# Mutating a minibinder against arsenate reductase ArsC

The target is arsenate reductase ArsC from an unclassified Microbulbifer: MKSVLVLCTGNSCRSIMAEALINTLAEEKYIAKSAGSAPVGFVHPKSIEVLKQHGIDTKELHSKSWDEFQGMHFDVVISVCDQNDSKPCPLFFGKHKKLNWNTPDPDKKEGTGDEIKAAFKKTFNFLKSKIEEELL

The starting design is a 94-residue minibinder: QSIDEILERFEQRIEERDELARQFLELLRRAAAGDRRAVSQLRKLRRVLEDELTPRQLEAAREVIELVAEPGPERDERALRAAVRRVVAALREQ

Structure prediction before any mutation:
């Protein structure tokens, strides 16, 4: 069983969805956690909504600082930030496999409620696809 | 009668409920304990929840956030406890 840390800025949308998806789709191979460099302190309602729509339990998901994982070992570290994030993605030092699944922050999407909801679904599908390609 | 005790009593009753309410109450506990970042996180969470909450729930959330935002020495603890009870009651409504 290999340990995975998924990092982003806010730990509310992208990295939360990735953590939940890895622990659902790759549960036999990986245990995933997620963290943020500037955590917003809550899991975004639309992240919870899209995960629940796919039958994924969300009760144990929390927005948390990467400081909680300092000194811990991970076999894989995945960054999901992109160039439009207001703060740089944290660098997590150590001997681990590094993956970059750069994707836009759906919380920064401007538009109608339906367009914002679609952005969260698009992020979910992107992350699911990356897990299937690179972890399964 | 502490803020922690009020929150613990109601958190047990809502653990089967919406995770959003649980996240709000956890941030409120941290803010009441002096975590100033939790105050700004509560304000952000309330903004994100504008489409999820009733006007009554949003008003109760606004009231408790403003009271808990006062620095500890200046904070009206009696008013804060009352506002905590009101937001908990509002969040239990469907």
């Amino acid at each position: 069983m290999k340990s995975v840390l998924v990092l982003c800025t806010g730990n509310s949308c992208r990295s939360i969805m990735a953590e939940a998806l890895i622990n659902t789709l790759a549960e036999e191979k990986y245990i995933a956690k997620s963290a943020g460099s500037a955590p917003v302190g809550f899991v975004h309602p639309k992240s919870i909504e899209v995960l629940k729509q796919h039958g994924i339990d969300t009760k144990e998901l929390h927005s948390k600082s990467w400081d909680e994982f300092q000194g811990m070992h991970f076999d894989v570290v995945i960054s999901v930030c992109d160039q439009n994030d207001s703060k740089p993605c944290p660098l997590f030092f150590g001997k681990h496999k590094k993956l970059n699944w750069n994707t836009p922050d759906p919380d920064k999407k401007e538009g109608t409620g339906d367009e914002i909801k679609a952005a969260f679904k698009k992020t979910f599908n992107f992350l699911k696809s990356k897990i299937e390609e690179e972890l399964l | 009668q502490s803020i922690d005790e009020i929150l613990e009593r109601f958190e047990q009753r809502i653990e089967e409920r919406d995770e959003l309410a649980r996240q709000f109450l956890e941030l409120l506990r941290r803010a009441a304990a002096g975590d100033r970042r939790a105050v700004s996180q509560l304000r952000k969470l309330r903004r994100v929840l504008e489409d999820e909450l009733t006007p009554r729930q949003l008003e109760a959330a606004r009231e408790v956030i403003e009271l808990v935002a006062e620095p500890g020495p200046e904070r009206d603890e009696r008013a804060l406890r009352a506002a905590v009870r009101r937001v908990v009651a509002a969040l239990r409504e469907q």

## The site

The binder sets its second and third helices against a target loop running from Pro39 to His44 and the helix that follows. From helix 2, binder Glu19 reaches a neighboring target loop at Thr58 and Lys59, while binder Leu20 rests on target Pro45. Binder Gln23 lies against target Phe42 and hydrogen bonds to the backbone of Val43. From helix 3, binder Gln41 meets target Pro39, Val40 and Gly41, and binder Lys44, Leu45 and Val48 gather around target Phe42.

Every structure and effect described here is computed by a predictive model, not measured. Each step mutates the parent, meaning the best binder so far, and is judged against it.

## Step 1: glutamate 19 to tyrosine, leucine 45 to arginine

Problem: Are these mutations likely to hurt the interaction with the target?

Solution: Yes, predicted binding suffers badly, so the parent stays. Binder Glu19 hydrogen bonds to target Thr58 in the parent, and binder Leu45 touches target Phe42. The variant cannot be placed reliably. A bulky ring at 19 or a charge at the nonpolar contact could be responsible.

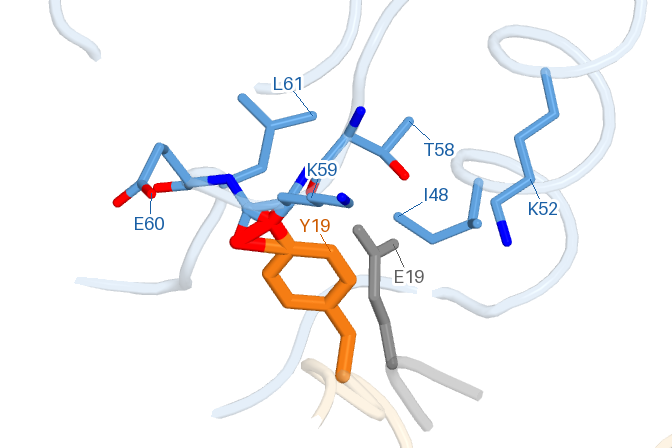
Glutamate 19 to tyrosine, with the old side chain gray, the new one orange, and target residues including Ile48, Thr58 and Lys59 blue. Throughout, dashed lines are the polar contacts of just the one model drawn; a bond that most other predictions lack is treated as absent in the text.

## Step 2: glutamine 23 to tyrosine, lysine 44 to leucine

Problem: What consequence does this pair have for binding?

Solution: Predicted binding becomes much weaker, and both mutations are dropped. No dependable pose emerges. Tyrosine may be unable to reproduce the hydrogen bond between glutamine's amide and the target Val43 backbone, though the change beside target Phe42 at binder position 44 could also matter.

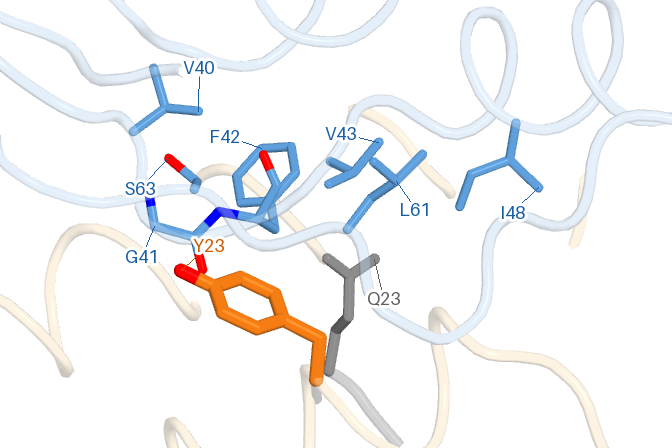
Glutamine 23 to tyrosine, overlaid on the parent's pose near target Phe42 and Val43.

## Step 3: leucine 20 to phenylalanine, glutamine 23 to arginine, glutamine 41 to tyrosine

Problem: Should we expect these mutations to leave binding intact, or change it?

Solution: Change it, for the worse, according to the prediction. The parent stays. Both binder glutamines hydrogen bond to the target backbone, and all three replacements are larger. Crowding is plausible, but the variant's position is too uncertain to tell.

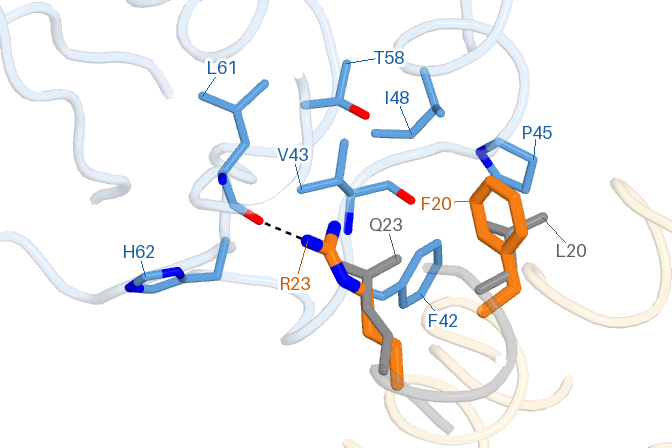
Glutamine 23 to arginine and leucine 20 to phenylalanine, near target Phe42, Val43 and Pro45.

## Step 4: arginine 17 to aspartate, glutamate 52 to aspartate

Problem: Do these loop mutations weaken or strengthen binding?

Solution: They strengthen predicted binding, and this design becomes the parent. Binder Glu52 only grazes target Pro45, whereas the shorter Asp52 forms a salt bridge with target Lys46. Binder position 17, previously without a stable contact, gains a backbone hydrogen bond to target Lys52. Binder Glu19 also settles against target Ile48, while binder Leu20 eases off Pro45. Acidic residues may suit the nearby target lysines, but neither mutation is tested alone.

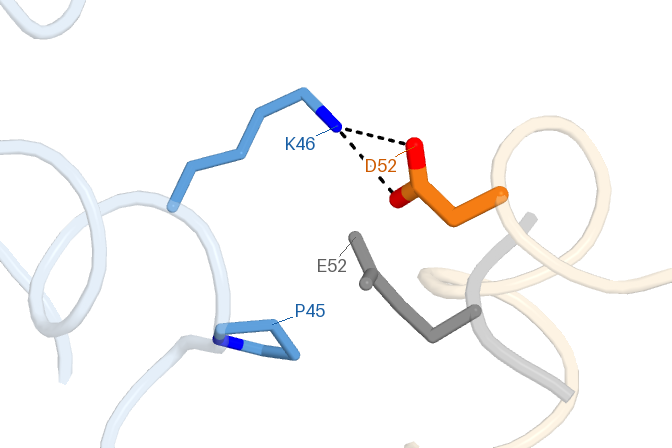
Glutamate 52 to aspartate, beside target Pro45 and Lys46.

## Step 5: glutamate 19 to phenylalanine, glutamine 23 to methionine

Problem: Which direction does affinity move with this pair?

Solution: Sharply downward in the prediction, so the parent stands. Binder Glu19 now has a salt bridge to target Lys52, and binder Gln23 still bonds to the target backbone. Neither replacement can supply those polar interactions, which may explain why no reliable pose appears.

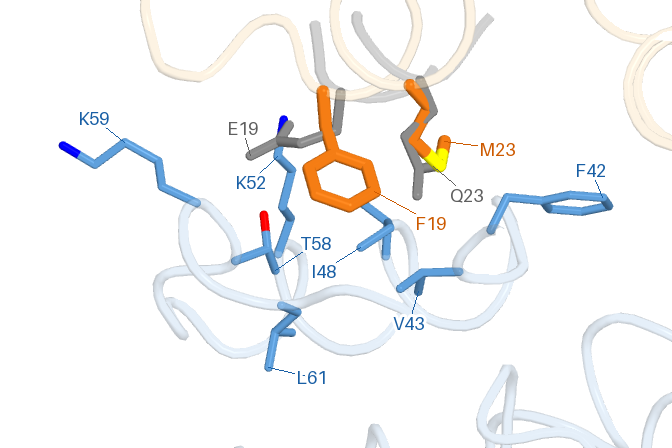
Glutamate 19 to phenylalanine and glutamine 23 to methionine, near target Val43, Ile48 and Lys52.

## Step 6: aspartate 17 to arginine, glutamate 19 to glycine, lysine 44 to glutamate

Problem: Would these mutations be a gain or a loss for binding?

Solution: A predicted loss, and none is kept. Binder Arg17 retains the backbone bond to target Lys52, and binder Glu44 still leans on target Phe42. Gly19, having no side chain, gives up target Ile48, Lys52 and Thr58. That seems the likeliest cost, even though binder Leu20 returns to target Pro45.

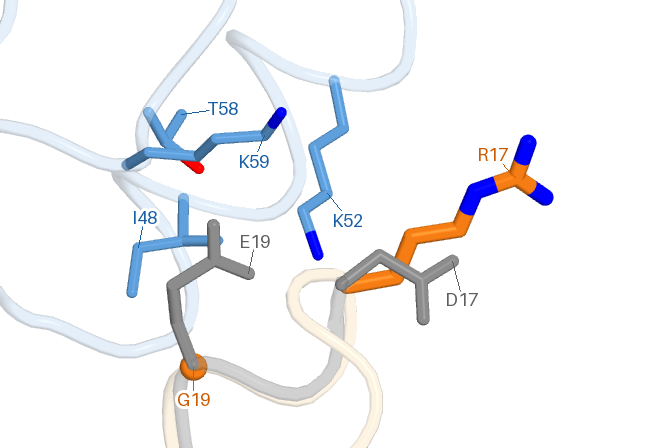
Glutamate 19 to glycine and aspartate 17 to arginine, near target Ile48, Lys52 and Thr58.

## Step 7: leucine 45 to isoleucine, leucine 49 to methionine

Problem: Is this pair likely to hurt the interaction?

Solution: Yes, the model expects it to, and the parent remains. Both binder leucines sit against target Pro45. Ile45 keeps only target Phe42, and Met49 merely brushes the proline, although binder Leu20 regains it. The replacements are still hydrophobic, so shape probably makes the difference.

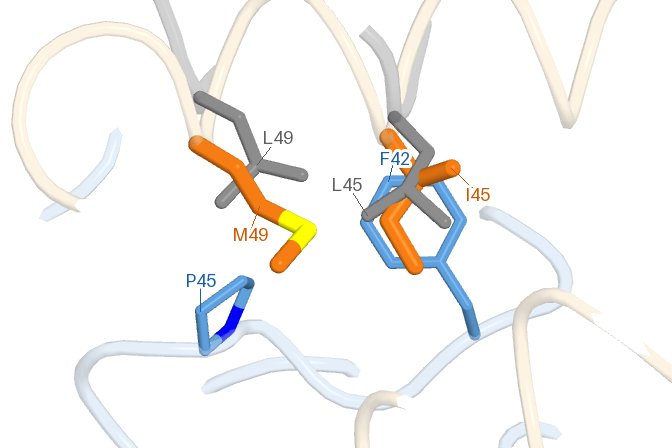
Leucine 45 to isoleucine and leucine 49 to methionine, beside target Phe42 and Pro45.

## Step 8: glutamate 19 to leucine, glutamine 23 to methionine, leucine 49 to isoleucine

Problem: What do these mutations do to binding?

Solution: Modelled binding becomes far weaker, so they are discarded. The parent's residues touch target Thr58, Val43 and Pro45, respectively, but the variant has no trustworthy pose to compare. Losing the binder's Gln23 amide is one possible cause.

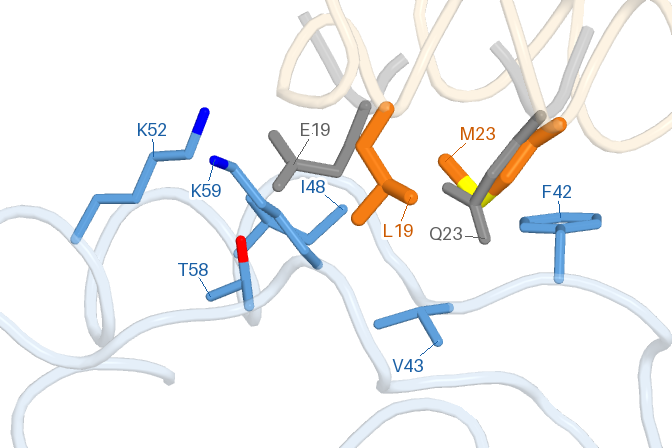
Glutamate 19 to leucine and glutamine 23 to methionine, near target Val43, Ile48 and Thr58.

## Step 9: leucine 20 to lysine, glutamine 23 to methionine, leucine 27 to valine

Problem: Should these helix 2 mutations leave binding intact, or change it?

Solution: They change predicted binding for the worse, and the parent stays. Binder Met23 covers target Phe42, Val43 and Pro45 but lacks the backbone hydrogen bond. Binder Lys20 makes no lasting contact, and Val27 is as marginal as the leucine. Binder Arg30 gains a bond to the target Gly41 backbone, yet contacts from binder positions 16, 17 and 19 to target Lys59, Lys52 and Thr58 are lost. Nonpolar contact at 23 may be a poor substitute for the amide.

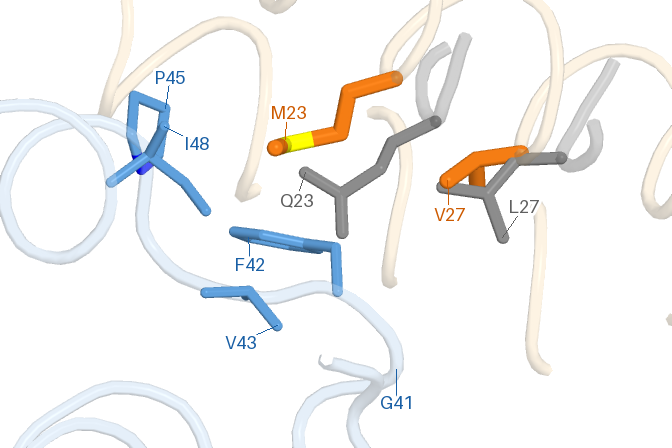
Glutamine 23 to methionine and leucine 27 to valine, near target Gly41, Phe42 and Val43.

## Step 10: aspartate 17 to tyrosine, glutamine 41 to alanine

Problem: Does this pair weaken or strengthen binding?

Solution: Neither; predicted binding is about steady, and the parent is retained. Binder Tyr17 loses the bond to target Lys52, and binder Ala41 only skims target Val40 and Gly41, where glutamine fits closely. Binder Leu20 regains target Pro45, while binder Glu19 leaves target Ile48 and binder Asp52 loses its salt bridge. The lost contacts appear dispensable or compensated.

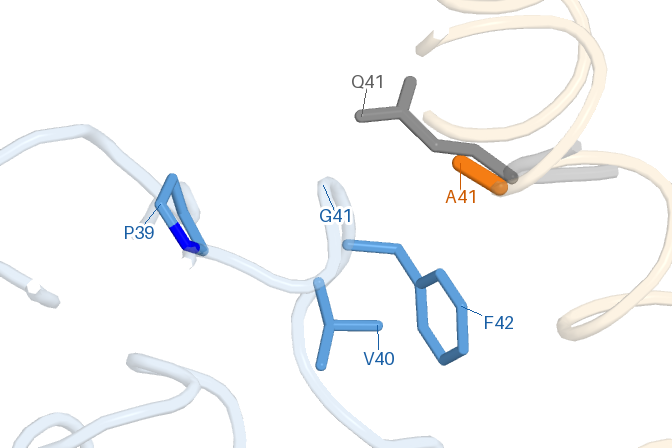
Glutamine 41 to alanine, beside target Pro39, Val40, Gly41 and Phe42.

## Step 11: glutamate 19 to isoleucine, leucine 20 to isoleucine

Problem: Which way does affinity move with these neighboring isoleucines?

Solution: Upward in the prediction, making this the new parent. Binder Ile19 gives up glutamate's salt bridge and hydrogen bond but nestles against target Ile48, Thr58 and Lys59. It also removes a negative charge near target Asp57. Binder Ile20 turns a glancing touch on target Pro45 into close contact. Better packing and less repulsion may both help, though the mutations' contributions cannot be separated.

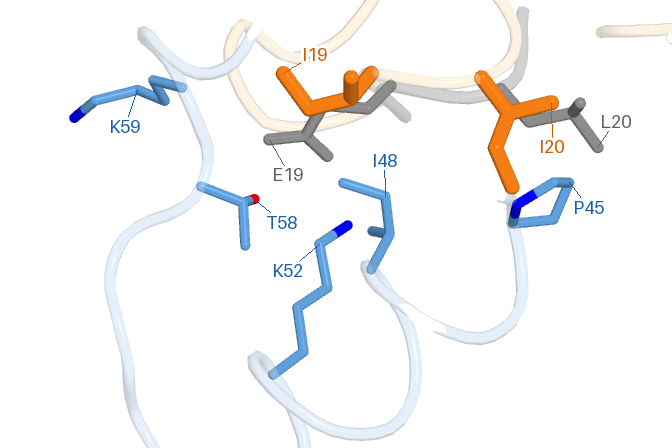
Glutamate 19 to isoleucine and leucine 20 to isoleucine, near target Pro45, Ile48, Thr58 and Lys59.

## Step 12: alanine 21 to arginine, lysine 44 to arginine

Problem: Would these arginines be a gain or a loss?

Solution: Neither one; computed binding is about the same, so the parent stays. Binder Arg44 keeps lysine's contacts with target Val40 and Phe42 and adds a salt bridge to target Asp107. Binder position 21 remains off the interface. Competition from water often leaves surface salt bridges worth little, as may happen here.

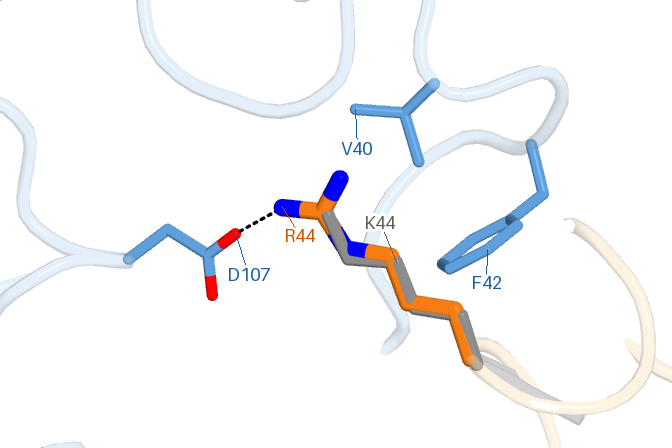
Lysine 44 to arginine, with target Val40, Phe42 and Asp107.

## Step 13: isoleucine 19 to tyrosine, glutamine 23 to phenylalanine, leucine 45 to tryptophan

Problem: Are these aromatic residues likely to hurt the interaction?

Solution: Yes, predicted binding falls, and they are not kept. The binder adopts a different pose. Its Tyr19 hydrogen bonds to the backbone of target Thr58 and Leu61, but its Phe23 lacks the bond to target Val43, and its Trp45 loses hold of target Phe42. The rings may be too large for the parent's arrangement.

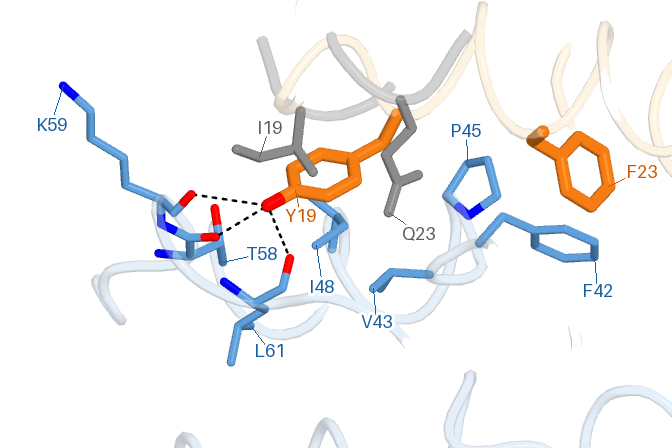
Isoleucine 19 to tyrosine and glutamine 23 to phenylalanine, near target Phe42, Val43, Thr58 and Leu61.

## Step 14: alanine 21 to arginine, leucine 53 to phenylalanine, leucine 67 to alanine

Problem: What consequence do these mutations have for binding?

Solution: Predicted binding becomes stronger, and all three carry forward. They sit in helix 2, a loop and helix 4, and none contacts the target consistently before or after. Elsewhere, binder Asp51 gains a salt bridge to target Lys46, while binder Lys44 leaves target Val40, and binder Leu45 and Leu49 leave target Pro45. An internal adjustment is possible, but the contacts do not clearly explain the gain.

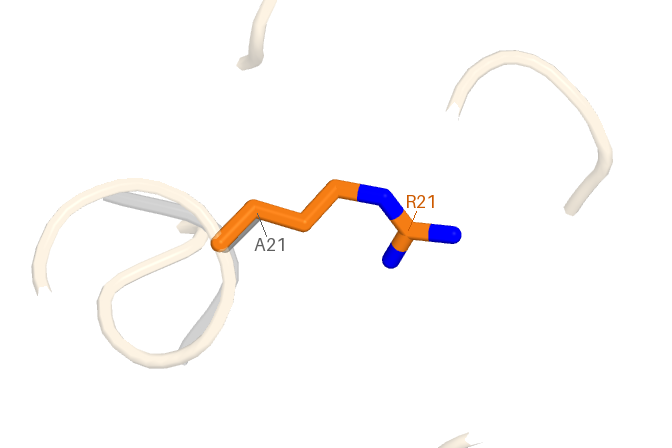
Alanine 21 to arginine, with no target residue near enough to draw.

## Step 15: glutamate 16 to aspartate, leucine 45 to proline

Problem: Should we expect this pair to preserve binding, or change it?

Solution: Predicted binding changes greatly for the worse, so the parent stands. Binder Glu16 and Leu45 rest on target Lys59 and Phe42, respectively, whereas the variant finds no convincing placement. Proline may disrupt helix 3, and the shorter aspartate could also contribute.

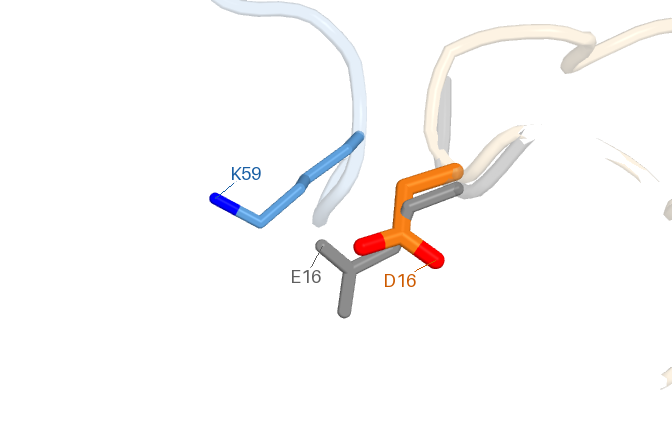
Glutamate 16 to aspartate, overlaid on the parent's pose beside target Lys59.

## Step 16: isoleucine 19 to valine, glutamine 23 to alanine

Problem: Do these smaller side chains weaken or strengthen binding?

Solution: They weaken predicted binding severely, and neither is kept. The pose is uncertain, but alanine cannot make glutamine's hydrogen bond to target Val43, and valine may fill less of the space by target Ile48, Thr58 and Lys59.

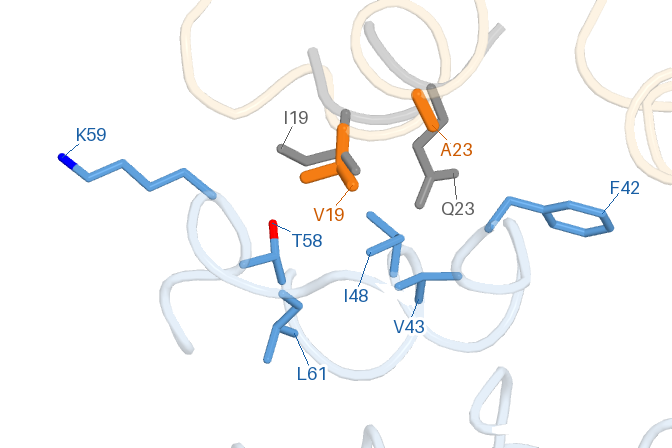
Isoleucine 19 to valine and glutamine 23 to alanine, near target Val43, Ile48 and Thr58.

## The final design

The best design comes from step 14 and includes the mutations of steps 4 and 11: QSIDEILERFEQRIEEDDIIRRQFLELLRRAAAGDRRAVSQLRKLRRVLEDDFTPRQLEAAREVIEAVAEPGPERDERALRAAVRRVVAALREQ

It carries Asp17, Ile19, Ile20, Arg21, Asp52, Phe53 and Ala67. Its predicted binding is far better than the starting design's, and its interface is modelled with confidence.

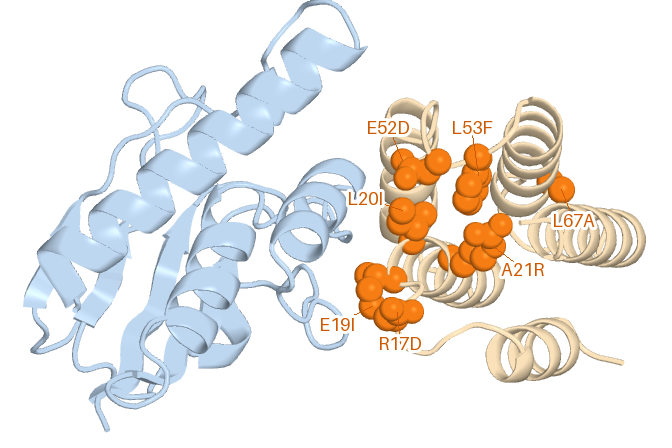
The final complex, with the target pale blue, the binder pale orange, and side chains that differ from the start as orange spheres.

## What this target wants from a binder

The predictions favor glutamine at binder position 23, lying against target Phe42 and bonding to the Val43 backbone. Every variant replacing it fares worse, although it is never mutated alone.

Around it, they favor medium-sized aliphatic side chains: binder Ile19 against target Ile48, Thr58 and Lys59, binder Ile20 on target Pro45, and binder Leu45 on target Phe42. Binder Val48 spans target Phe42, His44 and Pro45, but no alternative is tested.

The edges look more forgiving. An aspartate at binder position 51 or 52 can pair with target Lys46, while designs with Ala41 or Arg44 hold about level. Positions outside the interface can matter too.

Judging from mutations made in combination, the predictions argue against aromatic rings or very small residues at binder position 19, against charge, extra bulk or proline at 45, and most consistently against giving up the amide at 23.